The target is an N-acetyltransferase domain-containing protein, or possibly one domain of it.

Target sequence: MSVLVDDRRTGLEIGYAATDWTNPITFDDYEQAMRDWSVQTIVKNSQPIGAVYRKGDELHVSILPAWRCQWVTKGILRQLFNRKKIATQVSAGHDYMYGILERLGFKQTTGNWMVKEQNHGH

Starting nanobody, numbered sequentially along the chain: QVQLQESGGGLVQAGGSLRLSCAASERISNFRAAGWFRQAPGREREFLAQILLRYDITYYAESVKDRTTISRDNAKNTVYLEMNNLNADDTGIYFCAASPRLSPPSSEGYDYWGQGTQVTVSS

Modelled complex:
């Protein structure tokens, strides 16, 4: 069972590790770039496996390669996507997410962006 | 002053395996990342494997991931590389590296380097 944990430091470290850097930056530069984002850790089987980043309507998830396709449960999807408006990107290595997001009411817009508006008023 | 010393290199038959060791002069738990690289003559240094020591998260270059394992033994202050099914393209100098901070799987992310150990794969 995958759960969100309110642990910013671990989330930043795991998220940095989960990123496929084409132009690597230092952890310090990465941490500075993320300073305005809220960061949580995804934990499964007592192991940190990913990070969730939120700012405004944007939500992004980074998952360690070994756990891709294995982290998704109804519980964590509910915790992640219970907001009225969400915008997210589906990165390379996460193509399995397009179908899941579509079933959750997201629509693909430009490129790899997926956007949701809640079907109910709130 | 951090020192890293590789051992376990030498002559290996094609199809065989190697097990390299990297002994650190201080506790490896003081580092955040350790990695293995190699360099063949006339080629750029190539990333092989990395372990993020706090979490035991491992990464492998795509070209070797099916036959390569990085591991560590904190009690012995040692990081290991095991590689199976060797071929002539695996010949080169193998380097251990370590960093006090999280680093991407590239040589620029590492502060401390060993002197390297020669691995030669014969037919």
């Amino acid at each position: 069972m995958s759960v969100l944990v309110d642990d910013r430091r671990t989330g930043l470290e795991i998220g940095y590790a989960a990123t496929d850097w084409t132009n690597p930056i230092t952890f310090d530069d990465y941490e500075q770039a993320m300073r305005d984002w809220s960061v949580q850790t995804i934990v499964k089987n007592s192991q940190p496996i990913g990070a969730v980043y939120r700012k405004g309507d944007e939500l992004h998830v980074s998952i360690l390669p070994a756990w891709r396709c294995q982290w998704v449960t109804k519980g964590i999807l509910r915790q992640l996507f219970n907001r009225k408006k969400i915008a997210t990107q589906v990165s390379a290595g996460h193509d399995y997410m397009y179908g899941i997001l579509e079933r959750l009411g997201f629509k693909q817009t430009t490129g790899n962006w997926m956007v949701k508006e809640q079907n109910h008023g709130h | 002053q951090v020192q890293l010393q590789e051992s376990g290199g030498g002559l290996v038959q094609a199809g065989g395996s190697l097990r390299l060791s990297c002994a650190a002069s201080e506790r490896i738990s003081n580092f955040r990342a350790a990695g293995w690289f190699r360099q063949a003559p006339g080629r750029e240094r190539e990333f092989l494997a990395q372990i993020l020591l706090r979490y035991d998260i491992t990464y492998y270059a795509e070209s070797v991931k099916d036959r390569t394992t990085i591991s560590r033994d904190n009690a012995k202050n040692t990081v290991y590389l095991e590689m199976n099914n060797l071929n002539a393209d695996d010949t080169g100098i193998y380097f251990c590296a370590a960093s006090p901070r999280l680093s991407p799987p590239s040589s620029e992310g590492y502060d401390y380097w060993g002197q390297g150990t020669q691995v030669t794969v014969s037919s």

All structures and changes in binding described here are computer predictions, not measurements.

The first mutant carries Y55→I in the nanobody's CDR2. The starting design has no reliable placement on the target, so Y55 has no known partners. This mutant ranks worse. It is also poorly placed, leaving no contacts to explain the decline, and the start remains the working design.

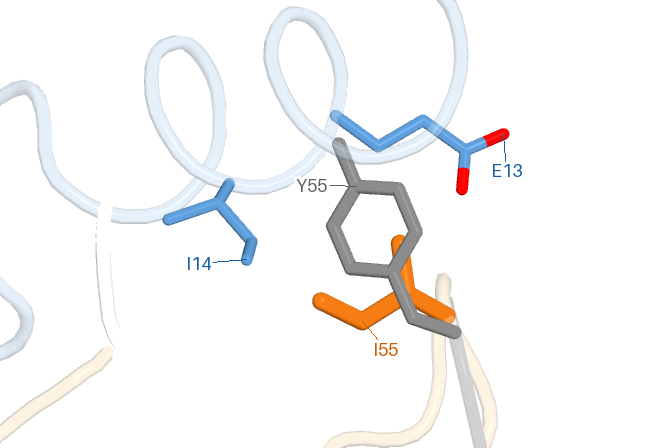
Y55→I near target E13 and I14, with the old binder laid onto the new pose, the old side chain gray, the new one orange and target residues blue. These views use one predicted model apiece and draw its polar contacts as dashes; the text counts only contacts that most of the models share.

The next mutant pairs I57→T in CDR2 with P104→A in CDR3, again at positions without established contacts. It ranks worse and is dropped. One mutation adds polarity and the other frees the backbone, but with the placement still uncertain, neither can be singled out.

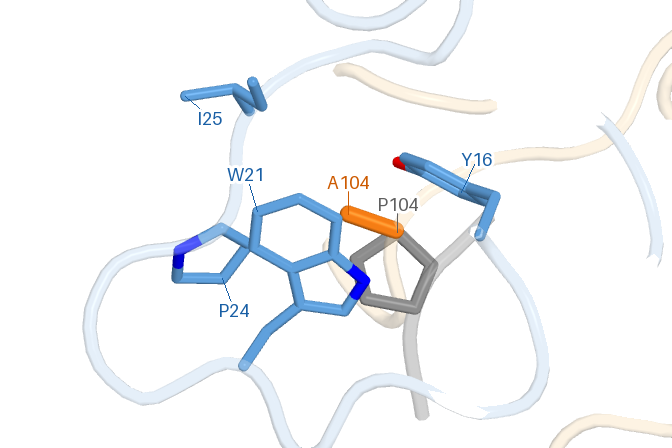
P104→A with target Y16, W21, P24 and I25.

A33→I in CDR1 comes together with S103→T and E108→G in CDR3, none of them with known partners. The trio ranks worse than the start. No dependable binding geometry emerges to show why, and the working design is unchanged.

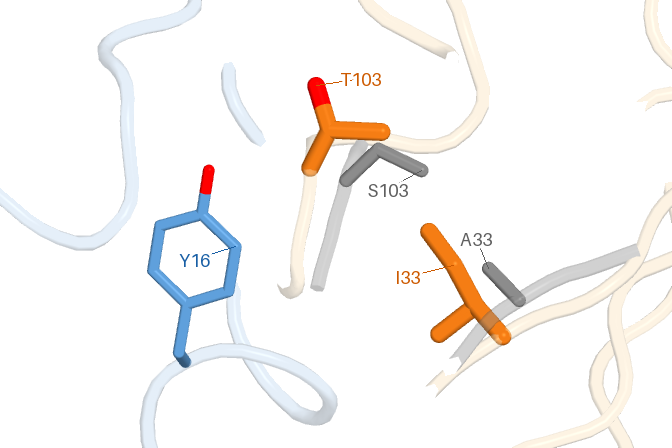
S103→T and A33→I, drawn with target Y16.

S103→T is then paired with S106→V, replacing CDR3 serines whose contacts are likewise unknown. This mutant ranks better and becomes the working design. The nanobody now takes a defined position, with T103 grazing target Y16 and V106 grazing target P24. Such light contacts explain little. Both new side chains are β-branched and may restrict the loop's shape, though their contributions cannot be separated.

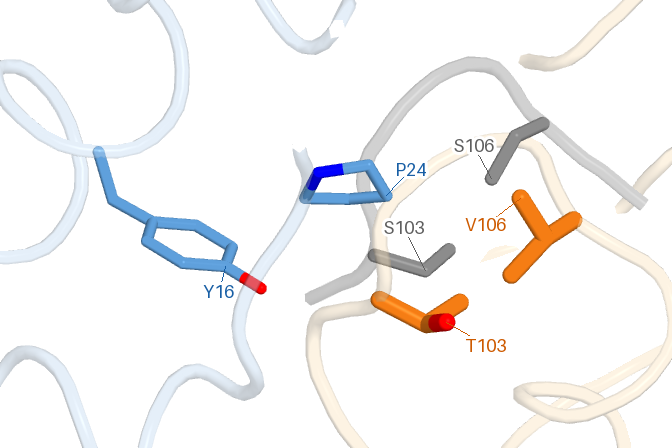
S103→T and S106→V beside target Y16 and P24.

In CDR2, L52→N is combined with Y55→F. L52 rests against target A17, while Y55 lies against target T10, E13, I14 and P48 and hydrogen-bonds to E13. The pair ranks far worse and is set aside. The model can no longer place the nanobody reliably. Phenylalanine cannot make the hydrogen bond, which may matter in this setting, but the simultaneous change at 52 clouds the cause.

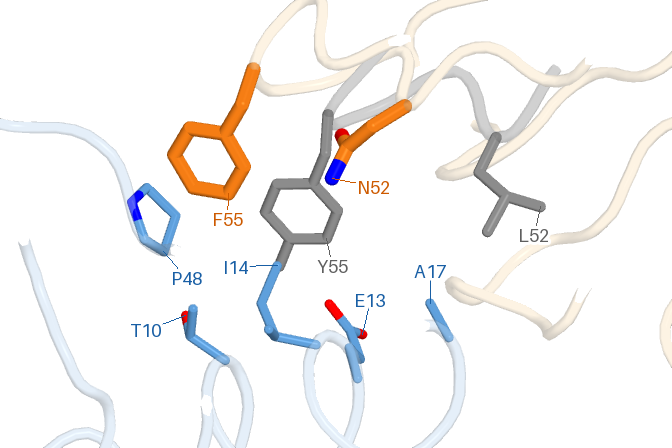
Y55→F and L52→N among target T10, E13, I14, A17 and P48.

Another mutant combines L52→N with I57→V and, in CDR3, L102→P. Beforehand, L52 touches target A17, I57 touches target L64, and L102 sits against target E13, Y16 and F27. The result ranks better, and all three mutations enter the working design.

N52 and P102 keep their predecessors' partners, while V57 moves to A17. Binder Y55 gains L64 but loses P48 and its hydrogen bond to E13. Binder Y59 trades a hydrogen bond to the A17 backbone for contact with target W21, and binder P104 reaches target I25. Shorter side chains and a stiffer CDR3 may let the loops settle differently, although no single mutation can be credited.

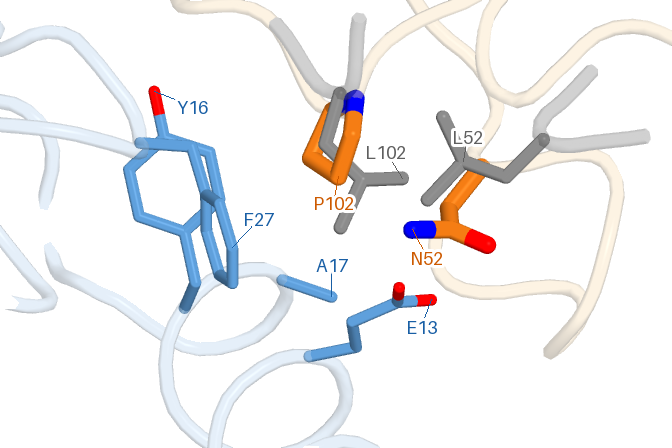
L102→P and L52→N with target E13, Y16, A17 and F27.

Y59→W and P104→E alter residues that both touch target W21, with P104 also meeting P24 and I25. This combination ranks far worse and is not kept. Its placement becomes uncertain. A charged glutamate probably suits that largely nonpolar target loop poorly, and the larger ring at 59 could add crowding.

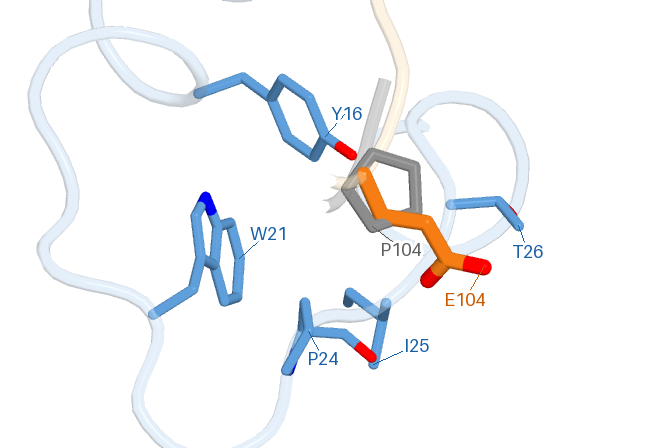
P104→E with target Y16, W21, P24, I25 and T26.

A33→I is tried alongside two reversions, V57→I and P102→L. A33 has no consistent target contact, V57 touches target A17, and P102 touches target E13, Y16 and F27. Against the working design, this ranks far worse and is discarded.

Yet the contacts look healthy: I57 adds L64, L102 keeps the same partners, and binder Y55 regains its hydrogen bond to E13. I33 still makes no lasting contact. The cost may lie in loop shape or in packing within the nanobody, which these contacts do not reveal.

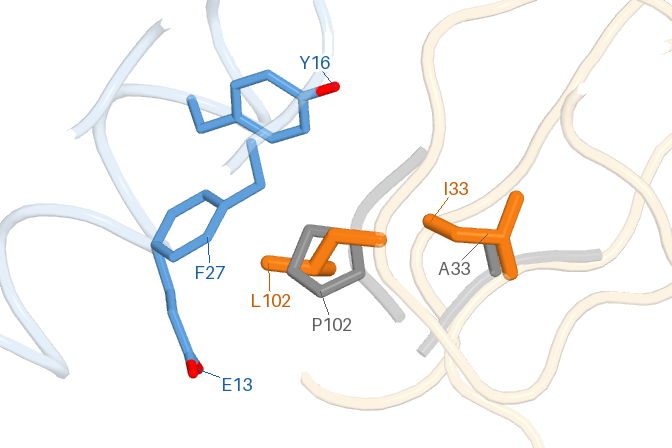
P102→L and A33→I, drawn with target E13, Y16 and F27.

V57→W alone puts a large aromatic side chain where valine meets target A17. The mutant ranks far worse, so valine stays. No trustworthy arrangement of the complex remains, plausibly because the space beside this target helix is too tight for an indole ring.

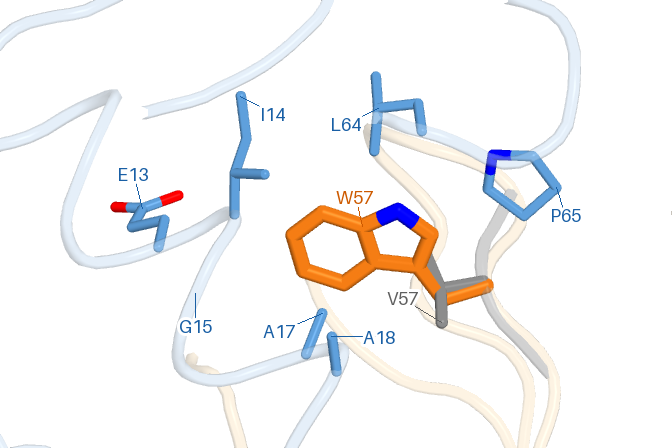
V57→W laid onto the earlier design's pose, amid target E13, I14, G15, A17, A18, L64 and P65.

V57→Y replaces the same A17 contact with a smaller aromatic bearing a hydroxyl. It too ranks far worse and is dropped. The placement is again unreliable, and the two aromatic mutants together suggest that position 57 needs something compact.

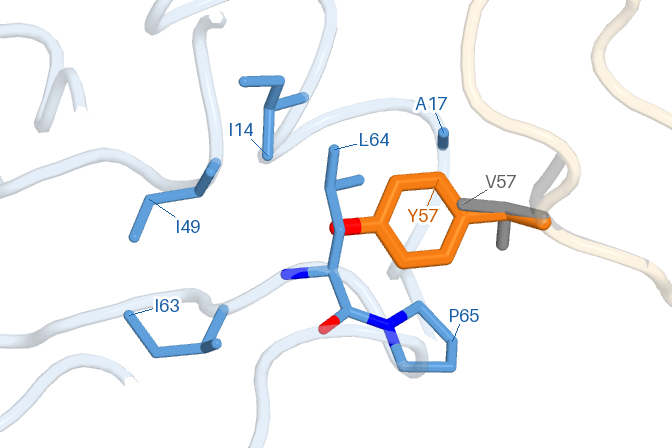
V57→Y laid onto the earlier design's pose, near target I14, A17, I49, I63, L64 and P65.

In CDR1, R32→E reverses the charge of a residue that forms a salt bridge with target E13. This ranks far worse, and arginine is retained. The nanobody loses its defined position, probably because an attraction has become a repulsion between glutamates.

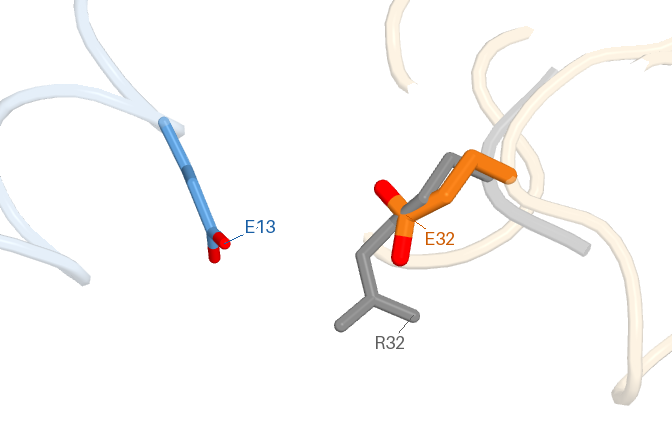
R32→E and target E13.

Y55→R and Y59→F are made together. Y55 lies against target E13, I14 and L64, and Y59 against target W21. The double mutant ranks far worse and goes no further. With no credible placement, the reason is tentative: arginine could pair with E13, but may cover I14 and L64 less well than a ring. Losing the hydroxyl at 59 could also contribute.

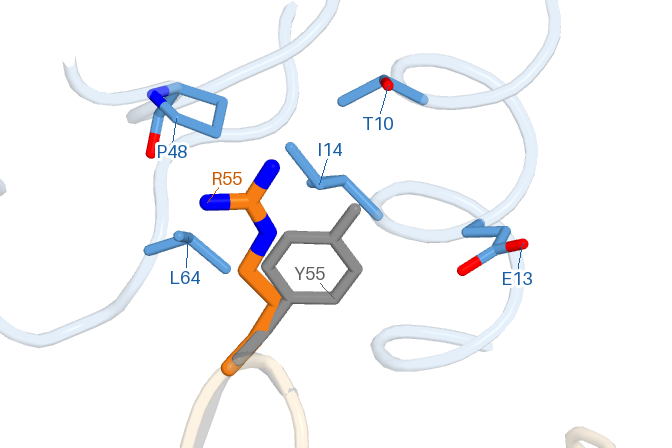
Y55→R laid onto the earlier design's pose, with target T10, E13, I14, P48 and L64.

Y55→F by itself removes only the hydroxyl from the ring touching target E13, I14 and L64. It ranks better and joins the working design. F55 keeps those partners and adds target P48. Binder R32 now also lies against E13, and binder R54 touches and hydrogen-bonds to target T10.

Y55 had already lost its hydrogen bond, so its hydroxyl was probably a burden in a mostly nonpolar site. The same mutation was part of a much poorer mutant when that bond was present and positions 57 and 102 were different, so a mutation is worth retesting once its surroundings change.

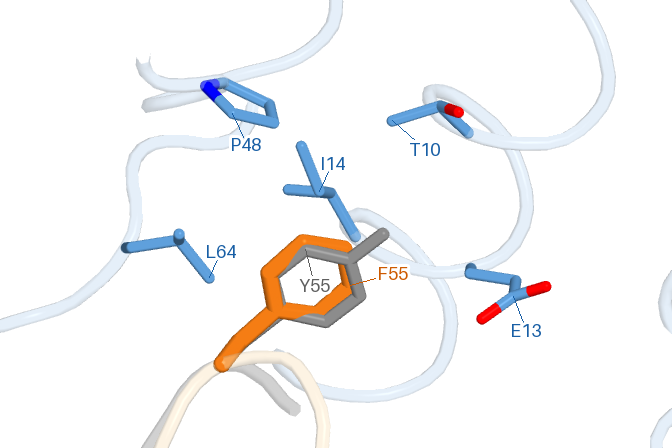
Y55→F among target T10, E13, I14, P48 and L64.

T103→A, P104→L and P105→R rewrite a stretch of CDR3. T103 brushes target Y16 and W21, P104 lies along target W21, P24, I25 and T26, and P105 touches W21. This version ranks worse and is not adopted.

A103 only skims Y16, while L104 gains Y16 but loses I25 and T26. R105 touches P24 and hydrogen-bonds to the backbone of target W21 and T22. Elsewhere, binder R101 forms a salt bridge with target D28 and binder V57 reaches target P65, but binder F55 loses P48 and Y59 loses W21. The new polar bonds apparently do not make up for the disturbed packing or a more flexible loop.

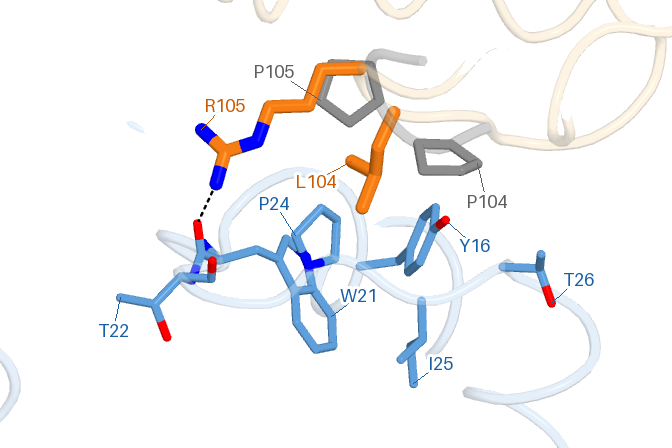
P104→L and P105→R along target Y16, W21, T22, P24, I25 and T26.

T103→L enlarges the side chain that lightly meets target Y16 and W21. The mutant ranks worse, leaving threonine in place. L103 still only grazes Y16, while binder Y59 and P104 both lose W21, and P104 also loses I25. Leucine seems to shift its neighbors without gaining a useful contact itself.

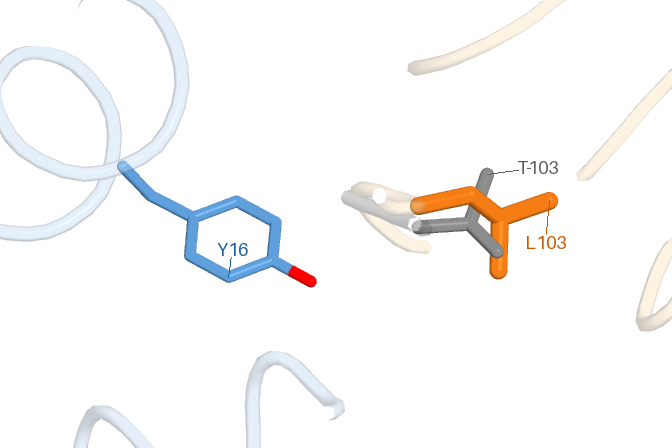
T103→L beside target Y16.

F55→Y, V57→I and V106→S restore three starting residues. F55 touches target E13, I14, P48 and L64, V57 touches A17, and V106 skims P24. Together the reversions rank far worse and are rejected. The placement is no longer dependable. Undoing the gain at 55 probably contributes, but the shares of 57 and 106 are unknown.

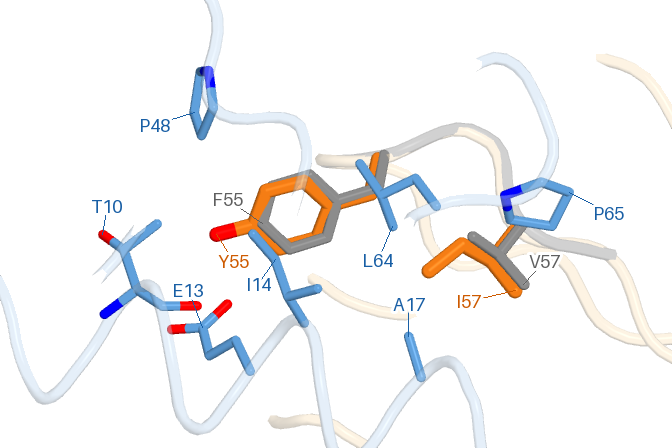
F55→Y and V57→I laid onto the earlier design's pose, with target T10, E13, I14, A17, P48, L64 and P65.

F55→Y is also tried with T103→Y, changing the ring against target E13, I14, P48 and L64 and the light contact with Y16 and W21. This mutant ranks far worse, so the working design stands. The model finds no convincing placement. Tyrosine at 55 was compatible with one earlier, which suggests that bulk at 103 adds to the damage, in keeping with the leucine result.

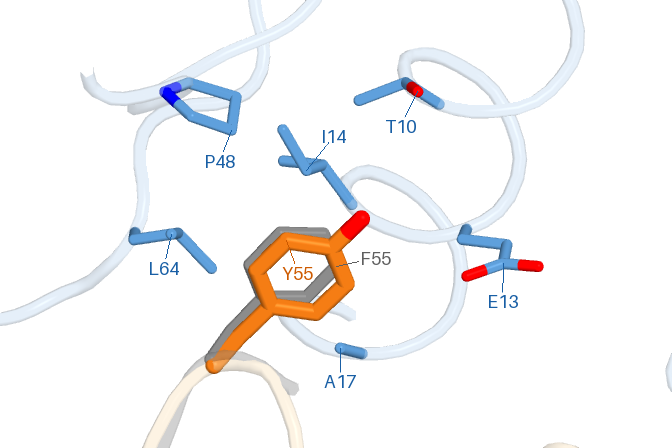
F55→Y with target T10, E13, I14, A17, P48 and L64.

P104→A on its own removes the proline ring lying along target W21, P24, I25 and T26. It ranks about the same, and the working design keeps proline. A104 retains only W21 from that set but forms a backbone hydrogen bond to target Y16. Unlike proline, alanine has a backbone NH to donate, and the new bond may offset the lost packing.

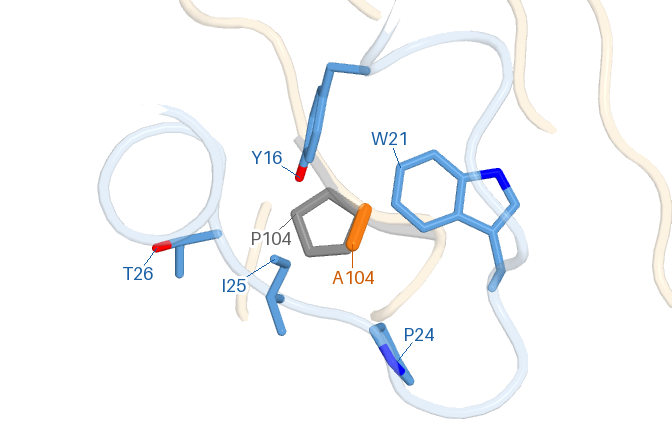
P104→A with target Y16, W21, P24, I25 and T26.

The best design overall carries L52→N, Y55→F, I57→V, L102→P, S103→T and S106→V. It ranks far better than the start, and its predicted interface is moderately confident.

Final nanobody: QVQLQESGGGLVQAGGSLRLSCAASERISNFRAAGWFRQAPGREREFLAQINLRFDVTYYAESVKDRTTISRDNAKNTVYLEMNNLNADDTGIYFCAASPRPTPPVSEGYDYWGQGTQVTVSS

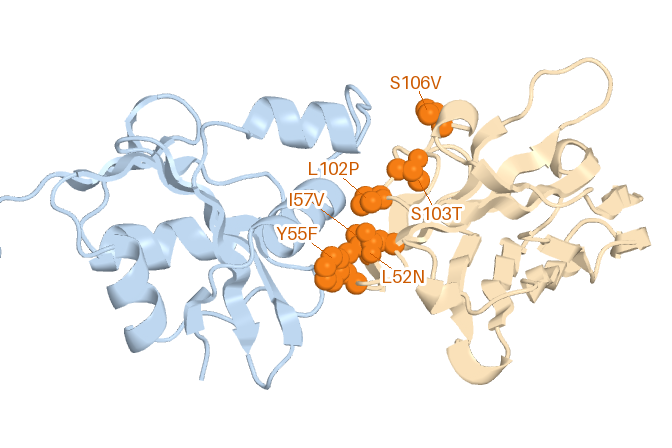
The whole final complex, with the target pale blue, the binder pale orange and side chains that differ from the start as orange spheres.

For this target, the predictions favor positive charge around E13, supplied by binder R32 and R54, with R54 also hydrogen-bonding to target T10. They favor a nonpolar ring at binder 55 against target I14, P48 and L64, provided no hydrogen bond is sacrificed, and a compact valine at 57 against target A17. Binder Y59 and P105 cover target W21, while P102 meets target E13, Y16 and F27. Along the target loop from W21 to T26, position 104 does about equally well with proline or alanine, and threonine suits neighboring 103.

The predictions disfavor negative charge at 32, aromatics at 57 and larger side chains at 103. Glutamate at 104 and arginine at 55 are also suspect, though each was tested only alongside another mutation. Extra hydrogen bonds or salt bridges are not enough to raise predicted affinity here, and compact side chains that preserve the fit of both CDR2 and CDR3 appear to matter more.